# Side-chain swaps in a nanobody against RelE

The target is the addiction module toxin RelE from Bacteroidota.

Target sequence: MSFKITTLPNFDRELKALAKKYPSIKLDLLQLINSLSDDPFQGDGLGKDCYKVRMKISSKGKGKSGGSRVITCVKVINEQITLISIYDKSEQADIADKLLQQLLKDAGLL

Starting nanobody, numbered sequentially along its chain: EVQLVESGGGLVQPGRSLTLSCAASGFTISGSISGWYRQAPGKQRELVAAIDGGYTNYADSVKGRFTISRDNAKNSIYLQMNSLRPEDTALYYCAIYPDDYDVFLGNDGYAYWGQGTQVTVSS

The two are predicted to dock like this:
Amino acid sequence: MSFKITTLPNFDRELKALAKKYPSIKLDLLQLINSLSDDPFQGDGLGKDCYKVRMKISSKGKGKSGGSRVITCVKVINEQITLISIYDKSEQADIADKLLQQLLKDAGLL
Amino acid sequence: EVQLVESGGGLVQPGRSLTLSCAASGFTISGSISGWYRQAPGKQRELVAAIDGGYTNYADSVKGRFTISRDNAKNSIYLQMNSLRPEDTALYYCAIYPDDYDVFLGNDGYAYWGQGTQVTVSS
Repeated sequence: MSFKITTLPNFDRELKALAKKYPSIKLDLLQLINSLSDDPFQGDGLGKDCYKVRMKISSKGKGKSGGSRVITCVKVINEQITLISIYDKSEQADIADKLLQQLLKDAGLL
Repeated sequence: EVQLVESGGGLVQPGRSLTLSCAASGFTISGSISGWYRQAPGKQRELVAAIDGGYTNYADSVKGRFTISRDNAKNSIYLQMNSLRPEDTALYYCAIYPDDYDVFLGNDGYAYWGQGTQVTVSS
């Protein structure tokens, strides 16, 4: 059984905003979601079952490193991955810990 | 009412080519994400290729060998498979996601799926 993917309202808003700038981003995300089913713990650990995952943005056109970050929360007991946040690496380096804690608390993931 | 019909599978020798087709009816594929998935025996279904407008993505295992395309006038999706390998043996499904992000990420229940076409690559 593969892990179930869900999203938070914050993630959905951020994805909508990025999709206006980067037409490929939903397609890029589909690729990542399928990869997460095979490797749910990929990315850099942030604590609280959360990970920072790199995702390229194909419509940026040039270098592979001009991508985005997706913050995941992996609950093994539920076989569930929740997509917490997505952001353009060029606009934001990391998610603030206080914001991450608030998003997790509001979602019942803490 | 929505139907996706795959065709073009078969038994081929390694190094050969096949073209898969997926004809959609009851749903207009333009403006949606379309993809090809495959499932080998005992393995999970995996995304092979996807297309949305002018953008495509491929699994690393098929990059440079497979090409996804879409013909909006024929309401059809294609997968050109070149340099086939035994590892490509699988049941190949087309899928269409009618809602780009509100239902896109929920689960497989929001995609329309075909019944699959078998590709077997063997000496």

All structures and effects on binding described here are inferred by computation, not observed in experiments.

## Variant 1: A50V/I51V/N57E/Y97R

The starting nanobody is the first template, the best design so far. Its CDR2 residues A50, N57 and, marginally, I51 meet target L27, with N57 also reaching target Q31. Y97 in CDR3 rests on target L30. What follows from swapping all four?

Prediction: The swaps are expected to hurt greatly and are dropped. No reliable bound arrangement emerges, so contacts cannot explain the result. Crowding or new charges beside the target's leucines might contribute.

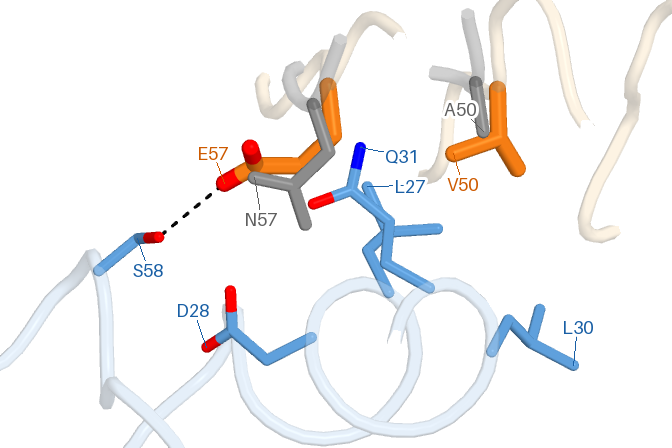
N57E and A50V near target L27, D28, L30 and Q31, with old side chains gray, new ones orange and target residues blue. In every panel, a dashed line is a polar contact in that particular model; the description keeps to bonds found in a majority of the models.

## Variant 2: N57K/Y101L/L105R

Binder N57 hydrogen-bonds to the backbone of target L27. In CDR3, Y101 lies against target K16 and K26, and L105 against target T7 and I33. How do these replacements fare?

Prediction: Little change is expected, and the template stays. Binder K57 forms a salt bridge with target D28 and a hydrogen bond with S58. Binder L101 adds target L15, while R105 trades its packing for a salt bridge with target D12. Gains and losses may cancel.

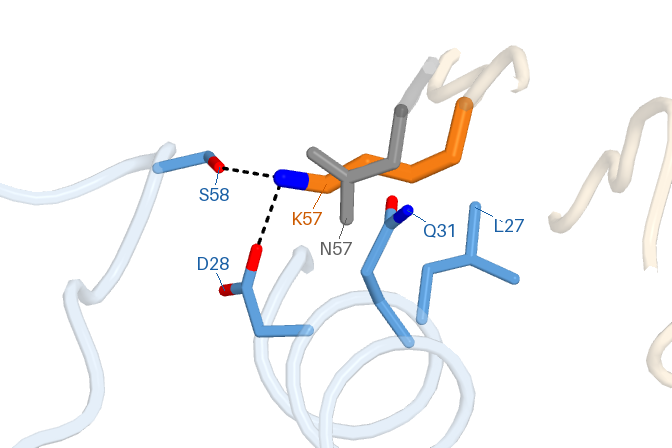
N57K beside target L27, D28, Q31 and S58.

## Variant 3: Y55H

Y55 in CDR2 covers target P23, S24 and S59. Does a smaller, more polar ring matter?

Prediction: Binding is expected to stay about level, and the swap is not kept. Histidine retains target P23 and S24 but loses S59, suggesting that this last contact contributes little.

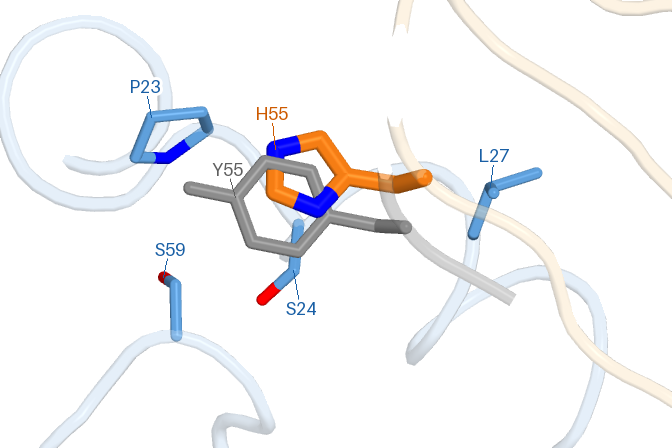
Y55H with target P23, S24, L27 and S59.

## Variant 4: F104L

F104 in CDR3 sits against L29 and L30 on a target helix. What happens with leucine in place of the ring?

Prediction: This is expected to help, and F104L enters the template. Leucine keeps those contacts and adds target I33, while binder Y101 gains target L15. The branched side chain may fit the helix more easily in this loop arrangement.

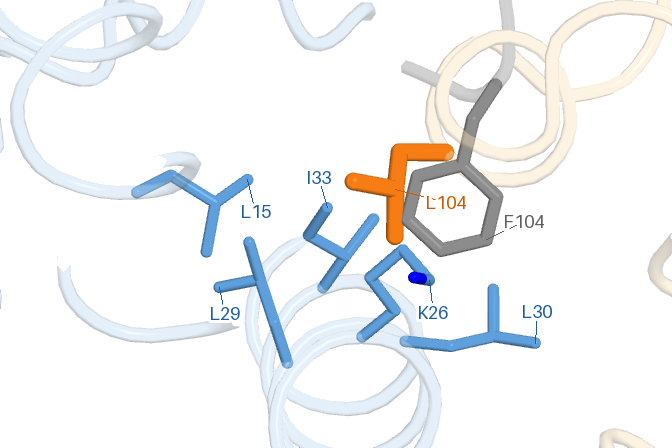
F104L among target L15, K26, L29, L30 and I33.

## Variant 5: Y55V

Binder Y55 still contacts target P23, S24 and S59. What does a compact hydrophobic residue do here?

Prediction: No appreciable change is expected, so the template keeps tyrosine. The nanobody shifts, and valine meets target P23, S24 and L27. The aromatic ring appears dispensable.

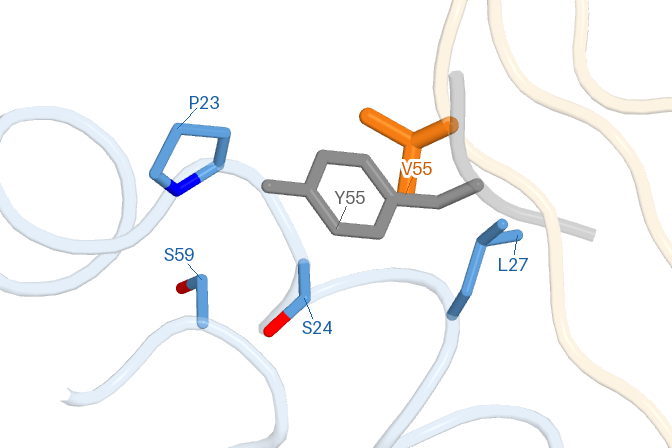
Y55V near target P23, S24, L27 and S59.

## Variant 6: Y55K/N57Q/Y101F/D108F

In the template's CDR2, Y55 covers target P23, S24 and S59, and N57 touches target L27 and L30. In CDR3, Y101 meets target L15, K16 and K26, and D108 pairs with target K4. What is the combined effect?

Prediction: The set is expected to hurt and is discarded. In a shifted pose, binder Q57 hydrogen-bonds to target D28 and F101 adds target A19, but K55 only grazes the surface and F108 finds no lasting partner. Lost packing and the missing salt bridge may outweigh the gains.

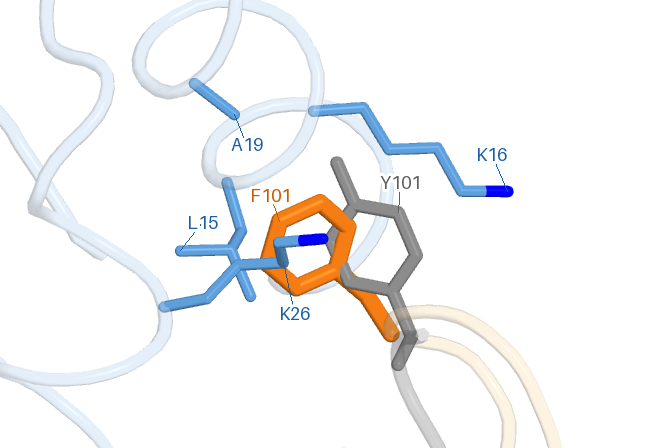
Y101F with target L15, K16, A19 and K26.

## Variant 7: D52V

D52 in CDR2 lies against target L27. How does valine compare with aspartate beside this leucine?

Prediction: Valine is expected to hurt, so D52 stays. Contact with target L27 persists, but binder D100 loses its packing against target K26, and binder L104 leaves target L30 and I33. The acid may suit the nearby positive charge of target K26 and indirectly help seat CDR3.

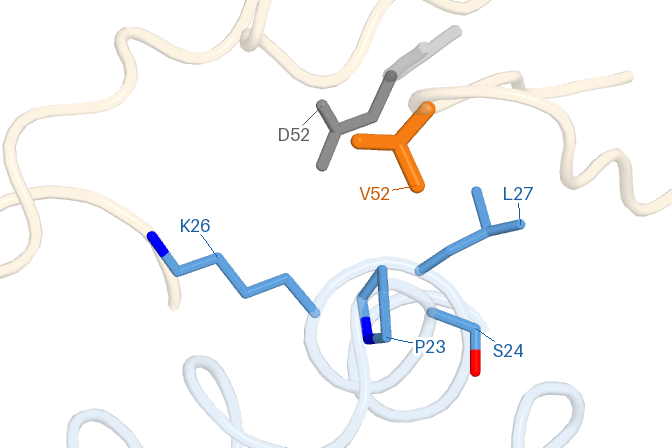
D52V beside target P23, S24, K26 and L27.

## Variant 8: N57D/Y101I/V103I/L104W

Binder N57 touches target L27 and L30, and Y101 meets target L15, K16 and K26. Further along CDR3, V103 grazes target L30, while L104 covers target L29, L30 and I33. Where do these swaps lead?

Prediction: Together they are expected to hurt, and none is retained. Binder D57 pairs with target K56, I101 keeps the tyrosine's partners, and I103 makes no stable contact. Binder W104 gains target K26 but loses I33. Tryptophan may be too bulky, though its effect is not isolated.

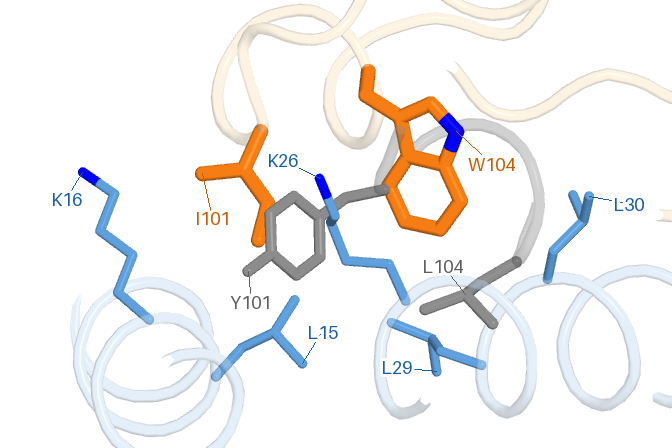
L104W and Y101I near target L15, K16, K26, L29 and L30, with the old binder overlaid on the new pose.

## Variant 9: N57K/P98K/V103F/G106N

Binder N57 rests on target L27 and L30. In CDR3, V103 brushes target L30, while P98 and G106 have no steady partners. What comes of replacing them together?

Prediction: The combination is expected to help and becomes the template. Binder K57 forms a salt bridge with target D28 and a hydrogen bond with S58. Binder F103 spreads across target K26, L29, L30 and I33, N106 bonds to the backbone of target F3, and K98 stays unengaged. Broader helix coverage and charge pairing are plausible reasons, but no single swap can take the credit.

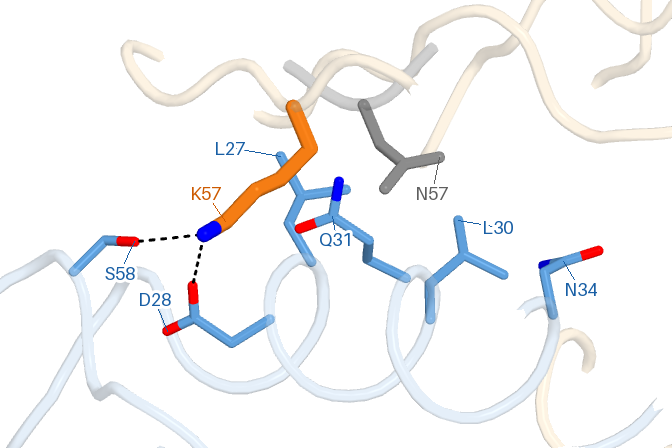
N57K with target L27, D28, Q31 and S58.

## Variant 10: A50Y/I51L/K57R

Binder A50 lightly touches target L27 and L30, and I51 grazes target L27. Binder K57 bonds with target D28 and S58. How does CDR2 respond to these swaps?

Prediction: They are expected to hurt severely, leaving the template unchanged. No dependable pose is available to show new contacts. Both this set and variant 1 enlarge A50, hinting at limited room, although both also alter positions 51 and 57.

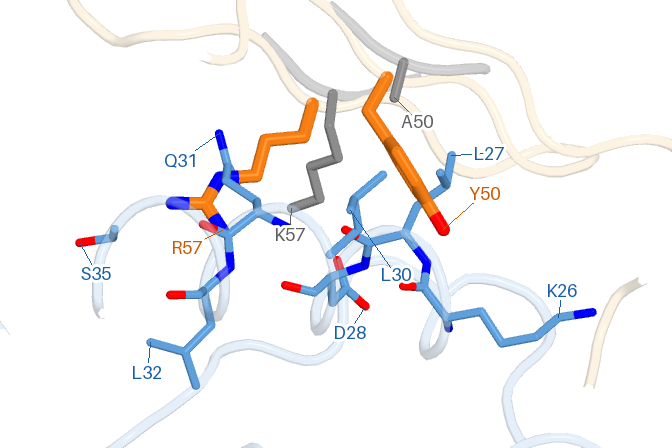
K57R and A50Y near target L27, D28, L30 and Q31, with the variant overlaid on the earlier design's pose.

## Variant 11: Y101L

Binder Y101 lies across target L15, K16 and K26. What does leucine do as the only swap?

Prediction: It is expected to hurt greatly and is set aside. Leucine keeps target L15 and K26 but loses K16, and binder F103 slips off target I33. In this template, the larger ring may support the surrounding loop, although variant 2 tolerates its removal alongside other swaps.

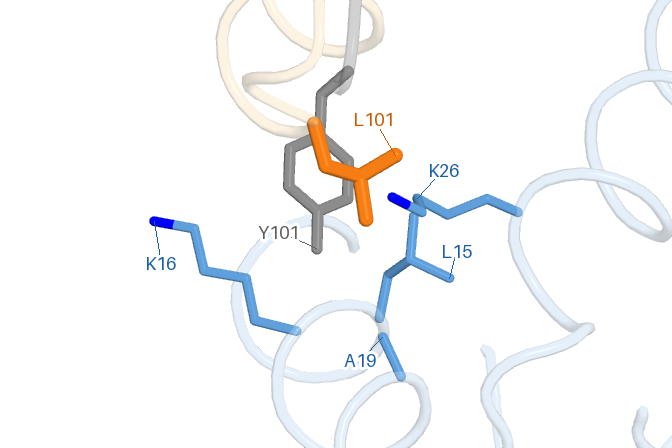
Y101L among target L15, K16, A19 and K26.

## Variant 12: Y55V/Y101L/N107D

Binder Y55 covers target P23, S24 and S59, and Y101 meets target L15, K16 and K26. N107 in CDR3 has no lasting contact. What happens when all three change?

Prediction: This set is expected to help and is carried forward. Binder V55 meets target P23, S24 and L27, while L101 now faces target D12 and K16. Binder D107 remains unengaged, and L104 gains target F11. CDR3 may settle differently, but the contacts do not clearly explain why Y101L fares so differently in company.

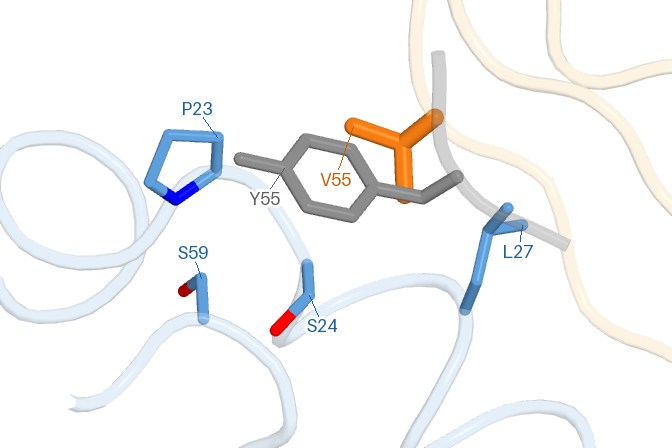
Y55V beside target P23, S24, L27 and S59.

## Variant 13: L104T/L105R

Binder L104 now contacts target T7, F11, L15, L29 and I33, whereas L105 only skims the target strand at I5, T6 and T7. What if both leucines become polar?

Prediction: The pair is expected to help and joins the template. Binder T104 makes only glancing contact, but R105 forms a backbone-to-backbone hydrogen bond with target I5 and lies against target I5 and I33. Binder D52 also regains a salt bridge with target K26. Anchoring to the strand may more than repay the lost leucine packing.

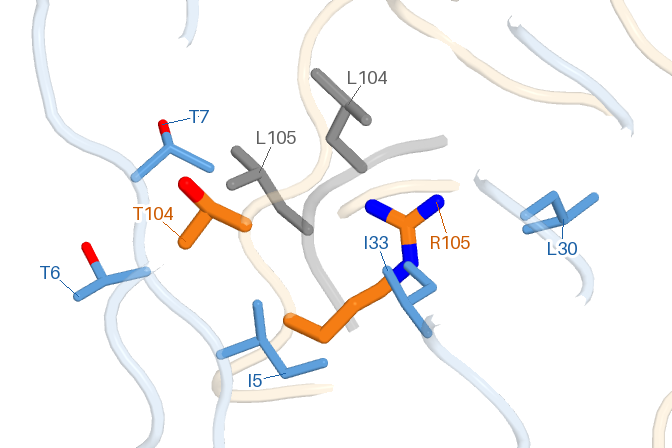
L104T and L105R near target I5, T6, T7 and I33, with the old binder overlaid on the new pose.

## Variant 14: R105N

Binder R105 bonds to the backbone of target I5 and rests against target I5 and I33. What is the effect of a shorter, neutral side chain?

Prediction: Asparagine is expected to hurt greatly, so arginine stays. The backbone bond and packing with target I5 survive, but contact with target I33 disappears, as do the bonds from binder D52 to target K26 and binder Y58 to target Q31. Arginine's long hydrocarbon stem probably supplies packing beyond asparagine's reach.

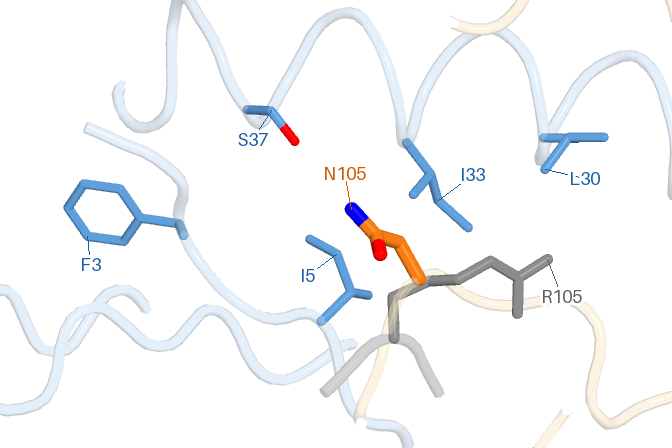
R105N with target F3, I5, L30 and I33.

## Variant 15: V55S/K57Y/L101Y/R105I

In CDR2, V55 covers target P23, S24 and L27, and K57 bonds with target D28 and S58. In CDR3, L101 meets target L15, K16 and K26, and R105 holds target I5 and I33. How does this set compare?

Prediction: It is expected to hurt badly and is not adopted. Binder Y101 adds target A19, and I105 preserves the arginine's contacts. Binder S55 exchanges packing for a hydrogen bond to the backbone of target P23, while Y57 loses target D28 and S58. The CDR2 losses are the likelier cause, though not isolated.

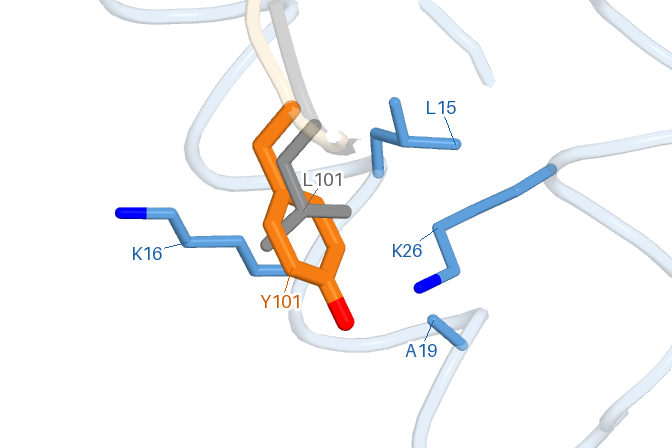
L101Y near target L15, K16, A19 and K26.

## Variant 16: K57N/N106G

Binder K57 engages target L27, D28 and S58, while N106 now only brushes target K4 and I5. What does restoring both starting residues do?

Prediction: The reversal is expected to hurt, and the template stands. Binder N57 hydrogen-bonds to target L27, D28 and Q31, and G106 to the backbone of target I5. However, the salt bridges from binder positions 57 and 52 vanish, suggesting that the new hydrogen bonds do not make up for charge pairing here.

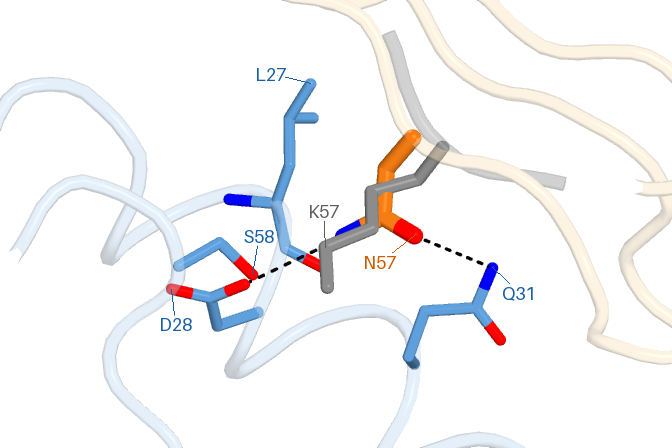
K57N beside target L27, D28, Q31 and S58.

## The final design

The overall best is variant 13, predicted to bind far better than the start. It accumulates Y55V/N57K/P98K/Y101L/V103F/F104T/L105R/G106N/N107D.

Final sequence: EVQLVESGGGLVQPGRSLTLSCAASGFTISGSISGWYRQAPGKQRELVAAIDGGVTKYADSVKGRFTISRDNAKNSIYLQMNSLRPEDTALYYCAIYKDDLDFTRNDDGYAYWGQGTQVTVSS

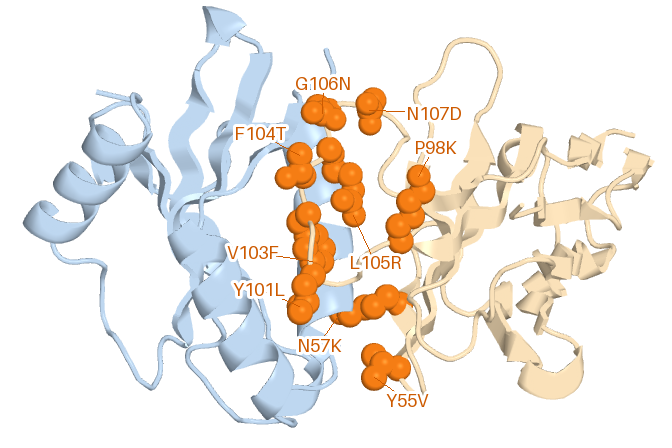
The whole final complex, with the target pale blue, the binder pale orange and side chains that differ from the start as orange spheres.

## What RelE wants from a binder

The predictions favor hydrophobic coverage of the target helix around L27, L29, L30 and I33, bordered by complementary charges. On the binder, aromatic F103 spans that helix, supported by Y97 and framework L47. Small A50 and compact V55 meet target L27, although position 55 also tolerates rings. Acidic D52 and D100 pair with target K26, and K57 pairs with target D28.

At binder position 105, the predictions favor a backbone bond to target I5 together with a side chain that reaches target I33, as arginine does. Position 101 suits a hydrophobic residue near target L15 and K16, with the choice between leucine and tyrosine depending on the accompanying swaps.

Single swaps argue against valine at 52 and asparagine at 105. Combined swaps suggest, less firmly, avoiding bulk at 50 and the loss of lysine at 57.